The surface this binder covers on PhoE, a broad specificity phosphatase from Micromonosporaceae, is a helix with exposed leucines and charged side chains, together with neighboring loops near the end of the chain. The binder is a helical miniprotein of 67 residues.

Target sequence: MTAVQGERVIVVRHAMPAVDPDVPSEQWQLAQESRVAARLLRLHVCHPAYYVASTEPKAAQTMQEIAGAQRVVRDAGLAEVHRPHVWFTDEGYHSAALAYARGECPEGWEPRDQVIERFDAAVVRHAAAAAAQNRTLVMGTHGLAPTVWMASRYQLATDPARFWADLRFPDIVEIDLRASTVSCLTH

Starting binder: SREEKRKQAARNLEAAIYALRIILAYLRRQAAEGKSELPPEIGKLIREGIELSIELLEGILAIVRSM

Predicted structure:
Amino acid sequence: MTAVQGERVIVVRHAMPAVDPDVPSEQWQLAQESRVAARLLRLHVCHPAYYVASTEPKAAQTMQEIAGAQRVVRDAGLAEVHRPHVWFTDEGYHSAALAYARGECPEGWEPRDQVIERFDAAVVRHAAAAAAQNRTLVMGTHGLAPTVWMASRYQLATDPARFWADLRFPDIVEIDLRASTVSCLTH
Amino acid sequence: SREEKRKQAARNLEAAIYALRIILAYLRRQAAEGKSELPPEIGKLIREGIELSIELLEGILAIVRSM
Repeated sequence: MTAVQGERVIVVRHAMPAVDPDVPSEQWQLAQESRVAARLLRLHVCHPAYYVASTEPKAAQTMQEIAGAQRVVRDAGLAEVHRPHVWFTDEGYHSAALAYARGECPEGWEPRDQVIERFDAAVVRHAAAAAAQNRTLVMGTHGLAPTVWMASRYQLATDPARFWADLRFPDIVEIDLRASTVSCLTH
Repeated sequence: SREEKRKQAARNLEAAIYALRIILAYLRRQAAEGKSELPPEIGKLIREGIELSIELLEGILAIVRSM
């Protein structure tokens, strides 16, 4: 007798980092004032959970707030879209990220197919591990990489650029693997 | 500096407001799905208290931003 359980995957966008212009954004730490919101995302997690996060500190730290004392595995496949270390205003990054979500690839940015491939491989690895433990997969990541990955695999409620633009810091999204649907749990 | 403290206060308020919105979203979903353990009247009062708290903090944030 095969027990049928709904399969769900939880995707977490990290909480607001402490911005440091002297440090590459991949190394930014989670802001102190953001820790409570990160922790409260636990209310939206399905338990028991298997936790994995991007190796970037802000994402790993967000996931550790959610996981409490439980282990958070690290996987670089869940990292944000790689891009050149250039001077950005907030508006400049926002415009480039929107273009990327629409299907453009600003010069020097990681190609979308490469992002989707590495992200999907990480999801496959950890979904298998979570299933072996009879746990819900919970992935701590960023905004843009998971958006393009989800758009490639599932039906989003909006176009990918709008989906990305509506994400908050932090945010939490549920994928129902059986229905192939994506739901934002906080809005 | 004074400006740095004002910006930090704004970030703290923004974080607090969003924390309350995360809780509120959870409570609304629990009620909508029939999963709330609270009597309906009590759940409603709690959600309304959170909504009022958000309104108050948003007002304070607007003042901080105008400084």

At the start, the binder's first helix lays I22 and I23 against the target's L40 and Y26 against its L43 and H44. The binder's Y18 meets the target loop from R168 to P170, while its R11 and R29 make polar contacts at either end of the patch.

Each candidate adds mutations to the current lead, the best design so far. All structures here are models, and the effects on binding are computed estimates that no experiment has tested.

The first candidate combines Q8K and A15K. In the starting binder, Q8 grazes the target's E33 and A15 rests against it. The modelled interaction gets much weaker. K8 finds no lasting partner, K15 only brushes E33, and the salt bridge from the binder's R11 to E33 disappears. Lysines beside a glutamate look attractive on paper, but these may crowd the positive charge already there.

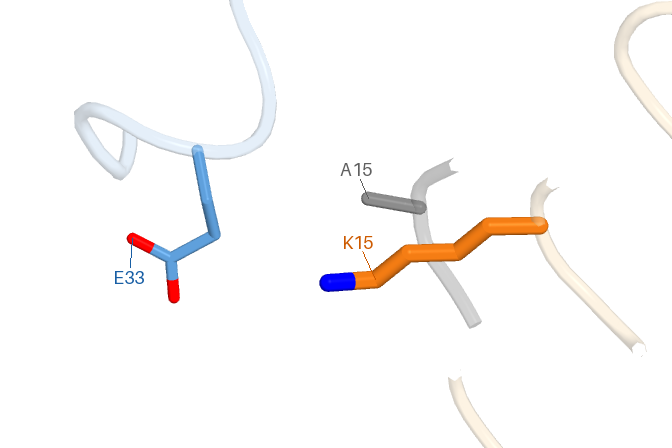
A15K beside the target's E33, with the old side chain in gray, the new one in orange and the target's residues in blue. Here and below, any dashes link polar atoms that lie close in one sampled model; the text follows the consensus of the predictions, so the two can differ.

Next come E14A and Y26F. E14 has no stable contact with the target, while Y26 lies against the target's L43 and H44. This pair scores above the starting design and becomes the current lead. F26 keeps the L43 contact and the binder's I22 reaches the target's P170, although hydrogen bonds from Y18 and R29 to the target backbone are lost. The contacts do not explain the gain, and neither mutation can claim it alone.

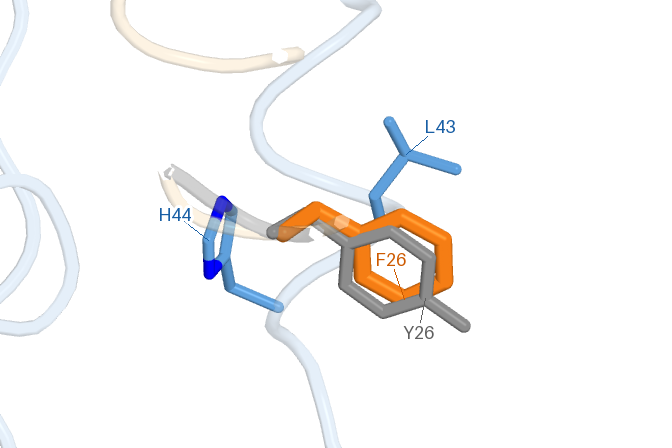
Y26F next to the target's L43 and H44.

I22W and F26L change the middle of the first helix. I22 sits among the target's A37, L40, L41 and P170, with a backbone hydrogen bond to H44, and F26 touches L43. The candidate badly underperforms in silico, and no reliable bound arrangement emerges. Tryptophan may be too large for the space isoleucine fills, though losing the ring at position 26 could also matter.

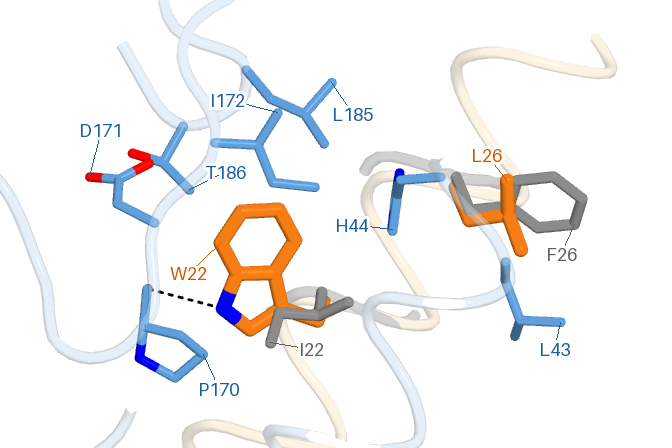
I22W and F26L, with target residues including L43, H44, P170 and T186.

Another candidate shortens two side chains with I23V and R29S. I23 touches the target's L40, and R29 both leans on and hydrogen bonds to its H44. Together the mutations are expected to hurt. V23 still reaches L40, but S29 has no steady hold on the target, which suggests that serine is too short to do the arginine's job.

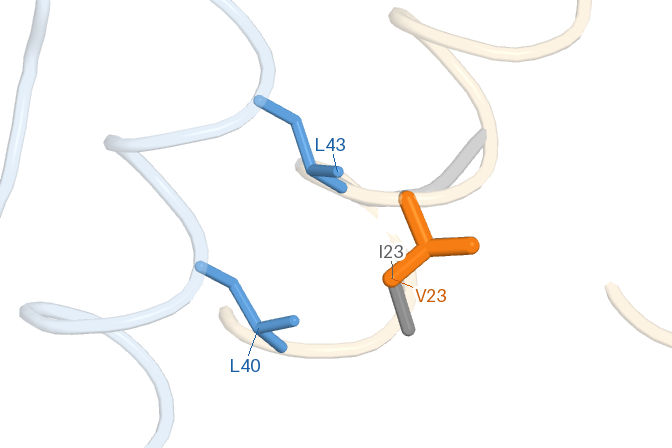
I23V near the target's L40 and L43.

A19L and R29L put leucines in place of an alanine that touches the target's A37 and the arginine that meets its H44. The pair is predicted to be very harmful, leaving the binder without a dependable placement. Leucine cannot supply the arginine's side-chain hydrogen bond, which is one plausible cause, but a poor fit at position 19 cannot be excluded.

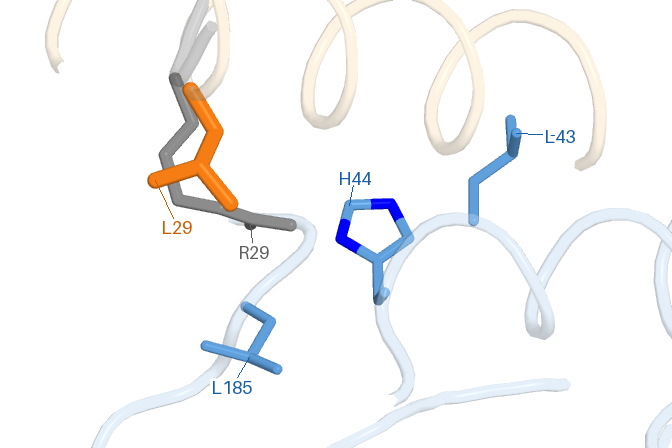
R29L, with the variant laid onto the earlier design's pose, near the target's L43, H44 and L185.

With A15M and Y18Q, the residues replaced are an alanine against the target's E33 and a tyrosine against its R168 and F169. The modelled interaction gets stronger, and both mutations join the current lead. M15 spans the target's E33 and S34. Q18 lies against R168 and P170 and hydrogen bonds to T186 and the P170 backbone. The binder's R11 gives up its salt bridge to E33 and touches the target's M16. Glutamine's amide probably suits the polar groups on these loops, though methionine's longer reach may share the credit.

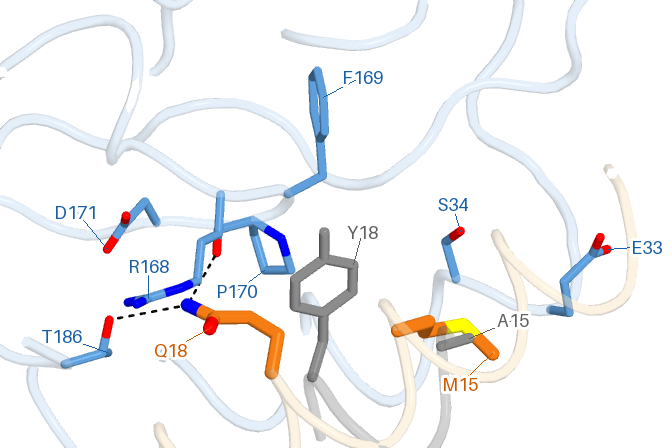
Y18Q and A15M, with target residues including E33, S34, R168, P170 and T186.

Q18W and F26L then replace that glutamine, with its hydrogen bonds to the target's P170 and T186, and the phenylalanine on its L43. This candidate scores far below the current lead and yields no trustworthy complex. A bulky indole is unlikely to reproduce the amide's bonding geometry, but its effect cannot be separated from that of the leucine.

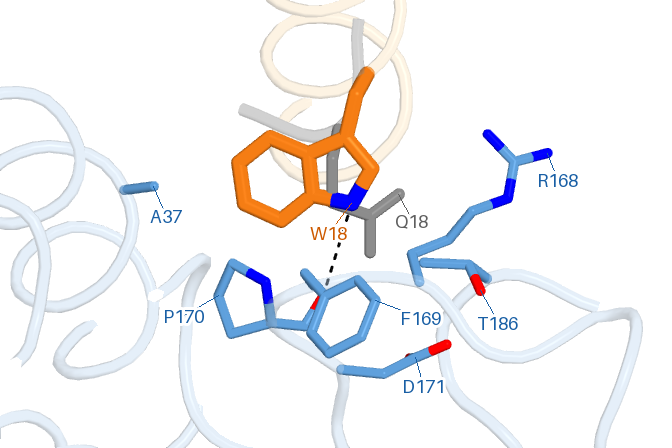
Q18W among target residues including R168, F169, P170 and T186.

K7R and A19I alter two residues that make only glancing contact, K7 with the target's D90 and A19 with its L40. They are predicted to be harmless but no help, so neither is kept. R7 forms salt bridges with the target's D90 and E91, and I19 settles against A37 and L40. Meanwhile the binder's Q8 loses a hydrogen bond to the target's E33 and its I22 loses touch with T186, so gains and losses may cancel.

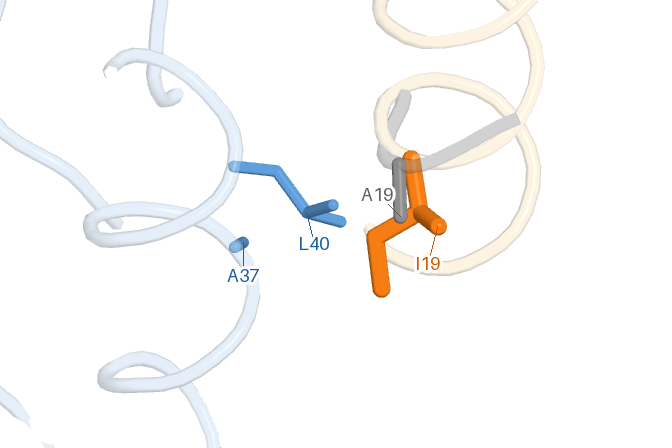
A19I beside the target's A37 and L40.

E37D shortens an acidic residue in a binder loop that has no regular contact with the target. The modelled interaction is essentially unchanged, and the current lead stays. D37 finds no partner either, as might be expected when the same charge remains away from the interface.

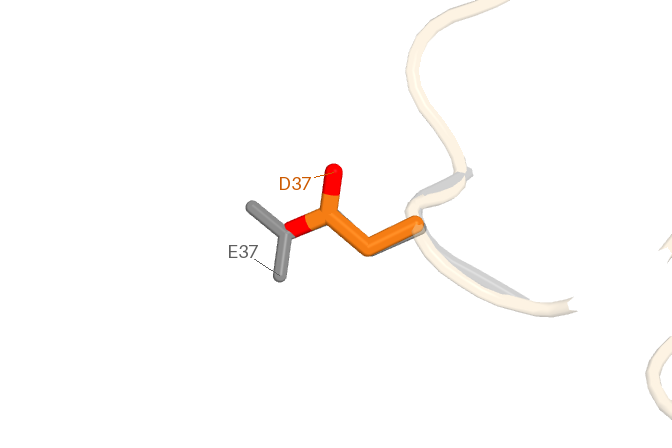
E37D, with no target residue close enough to be drawn.

The next pair is A9S and M15E. A9 makes no lasting target contact, and M15 lies along the target's E33 and S34. The candidate scores about level with the current lead and is set aside. S9 stays out of the interface, while E15 touches the target's M16, S34, A37 and P170, hydrogen bonding to S34 and the M16 backbone. The cost of taking a charged group out of water may offset these extra contacts.

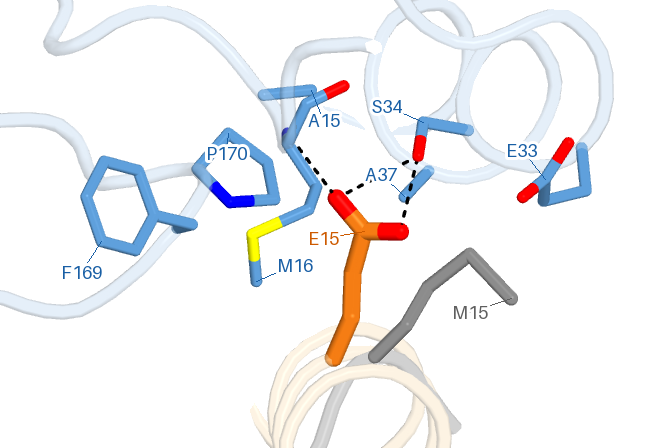
M15E, with target residues including M16, E33, S34, A37 and P170.

R21D reverses a charge on the first helix, where R21 rests against the target's R168, another positive residue. The mutation outperforms the current lead in silico and is carried forward. D21 forms a salt bridge with R168, and the binder's Q18 gains a hydrogen bond to the same arginine. The binder's R29 and I42 also pick up contacts with the target's L43. Because this mutation comes alone, the gain belongs to it, most likely because repulsion has become attraction.

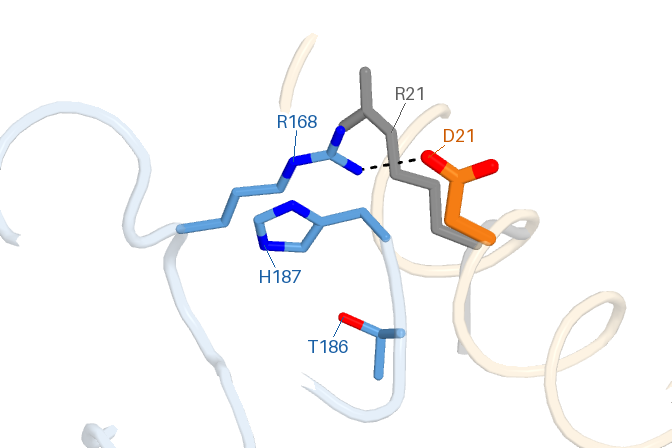
R21D near the target's R168, T186 and H187.

On the second helix, G49F puts a large ring where glycine only skims the target's V36 and L40. The modelled interaction gets weaker. F49 does reach L40, but the binder's L45 loses contact with the target's L40 and R42, and R29 loses its hydrogen bond to the L43 backbone. The ring seems to displace packing that was already useful.

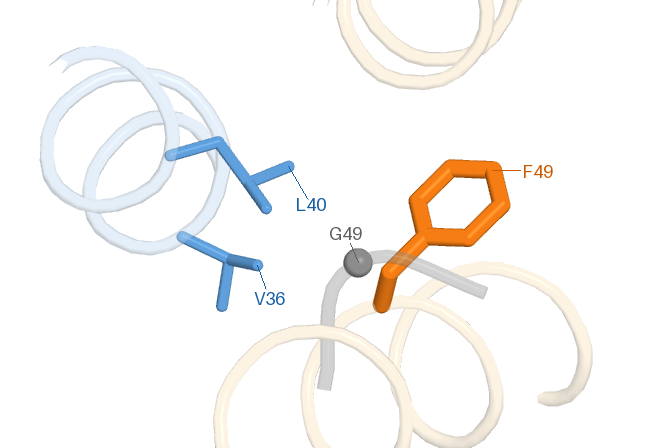
G49F beside the target's V36 and L40.

F26P and I42V change one residue on each helix, both of which touch the target's L43. This combination is expected to hurt severely, and the model cannot place the binder with confidence. Proline lacks the backbone hydrogen that helical bonding needs, so it probably distorts the first helix as well as removing the ring. The shorter valine may add to the loss.

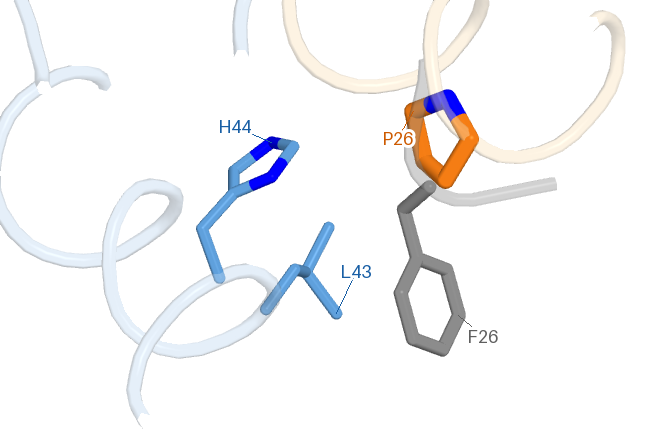
F26P next to the target's L43 and H44.

A19T swaps an alanine that just grazes the target's L40 for a small branched residue. It makes no appreciable difference in silico, and alanine is retained. T19 sits more fully against L40, while the binder's I46 loses contact with the target's L43. As with isoleucine, position 19 appears to accept some added bulk without profiting from it.

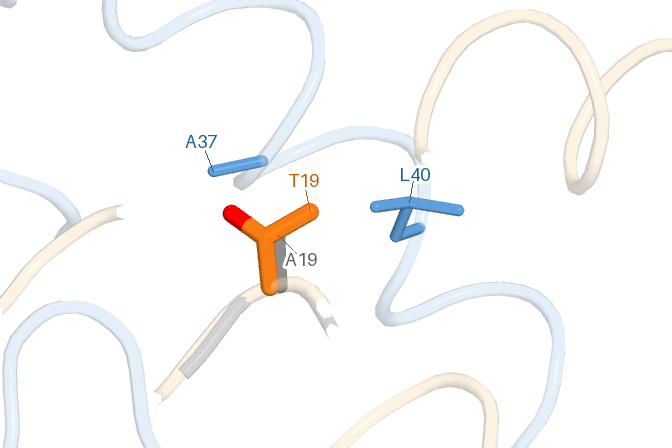
A19T near the target's A37 and L40.

F26Y restores the original hydroxyl to the ring that lies on the target's L43. The candidate scores about the same as the current lead, which keeps its phenylalanine. Y26 touches L43 just as F26 does, suggesting that the ring does the work. It also cautions against crediting the earlier gain from E14A and Y26F to removal of the hydroxyl.

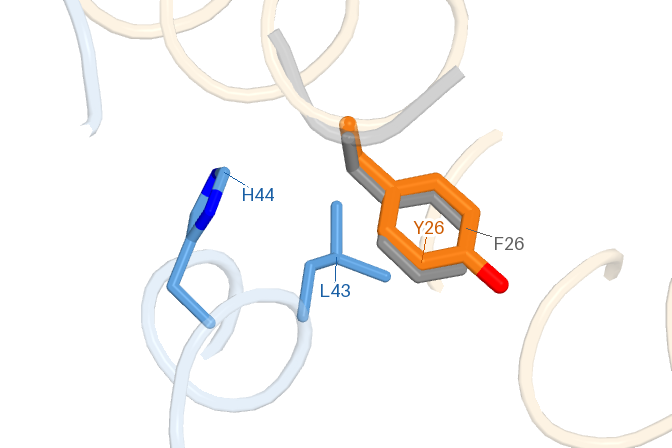
F26Y beside the target's L43 and H44.

D21Q and I23W replace the aspartate paired with the target's R168 and the isoleucine on its L40. The modelled interaction gets far weaker, and the binder shifts on the target. Q21 hardly reaches R168, W23 only brushes the target's L43, and the binder's Q18 and I22 both lose their contacts with T186. The missing charge and the oversized ring could each contribute.

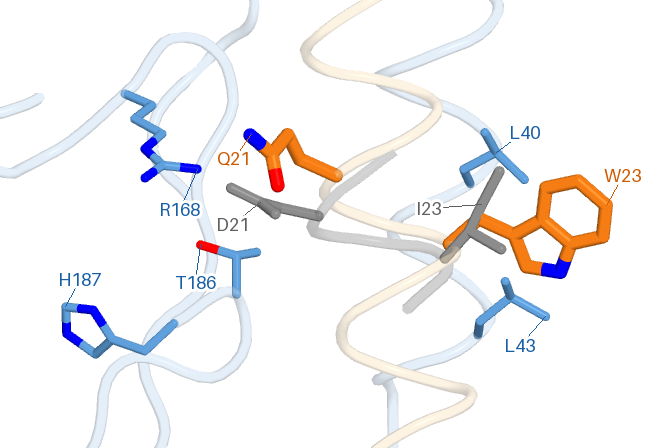
D21Q and I23W, with the target's L40, L43, R168, T186 and H187.

The best design overall is the one that added R21D, and it scores far above the start. It carries E14A, A15M, Y18Q, R21D and Y26F, and its interface is predicted with confidence.

Final binder: SREEKRKQAARNLAMAIQALDIILAFLRRQAAEGKSELPPEIGKLIREGIELSIELLEGILAIVRSM

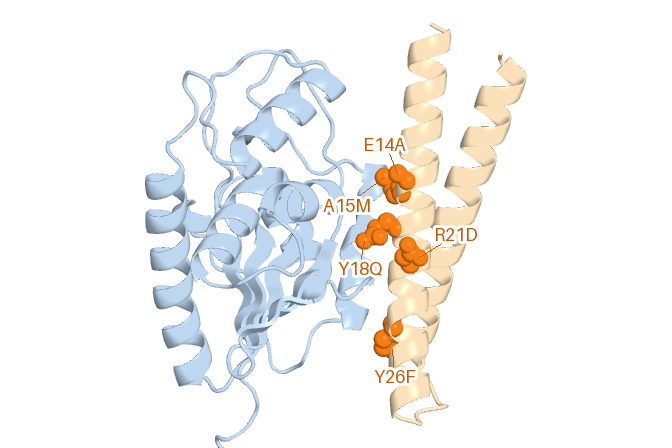
The whole final complex, with the target in pale blue, the binder in pale orange and the side chains that differ from the start as orange spheres.

The predictions favor a binder that covers the target's L40, L41 and L43 with closely fitting hydrophobic side chains. That means medium aliphatic residues at binder positions 22 and 23 and an aromatic ring, phenylalanine or tyrosine, at 26. On the second helix, I42, L45, I46 and L52 extend this cover along the target helix, and E48 pairs with the target's R39.

Around that core, the predictions favor matched polar partners. The clearest is an acidic residue at binder position 21, facing the target's R168. Glutamine at 18 bonds to the target's R168, T186 and P170 backbone, and arginine at 29 reaches its H44 and L43 backbone, although the evidence for both comes from paired mutations. Position 15 accepts methionine or glutamate, and position 19 accepts alanine, threonine or isoleucine.

The modelled results argue against a positive charge at 21 and phenylalanine at 49. With less certainty about individual blame, they also argue against lysines at 8 and 15, tryptophan at 18, 22 or 23, leucine or proline at 26, and giving up the arginine at 29. On this surface, added contacts alone often leave predicted binding where it was, and the models favor side chains whose size and charge match their neighbors.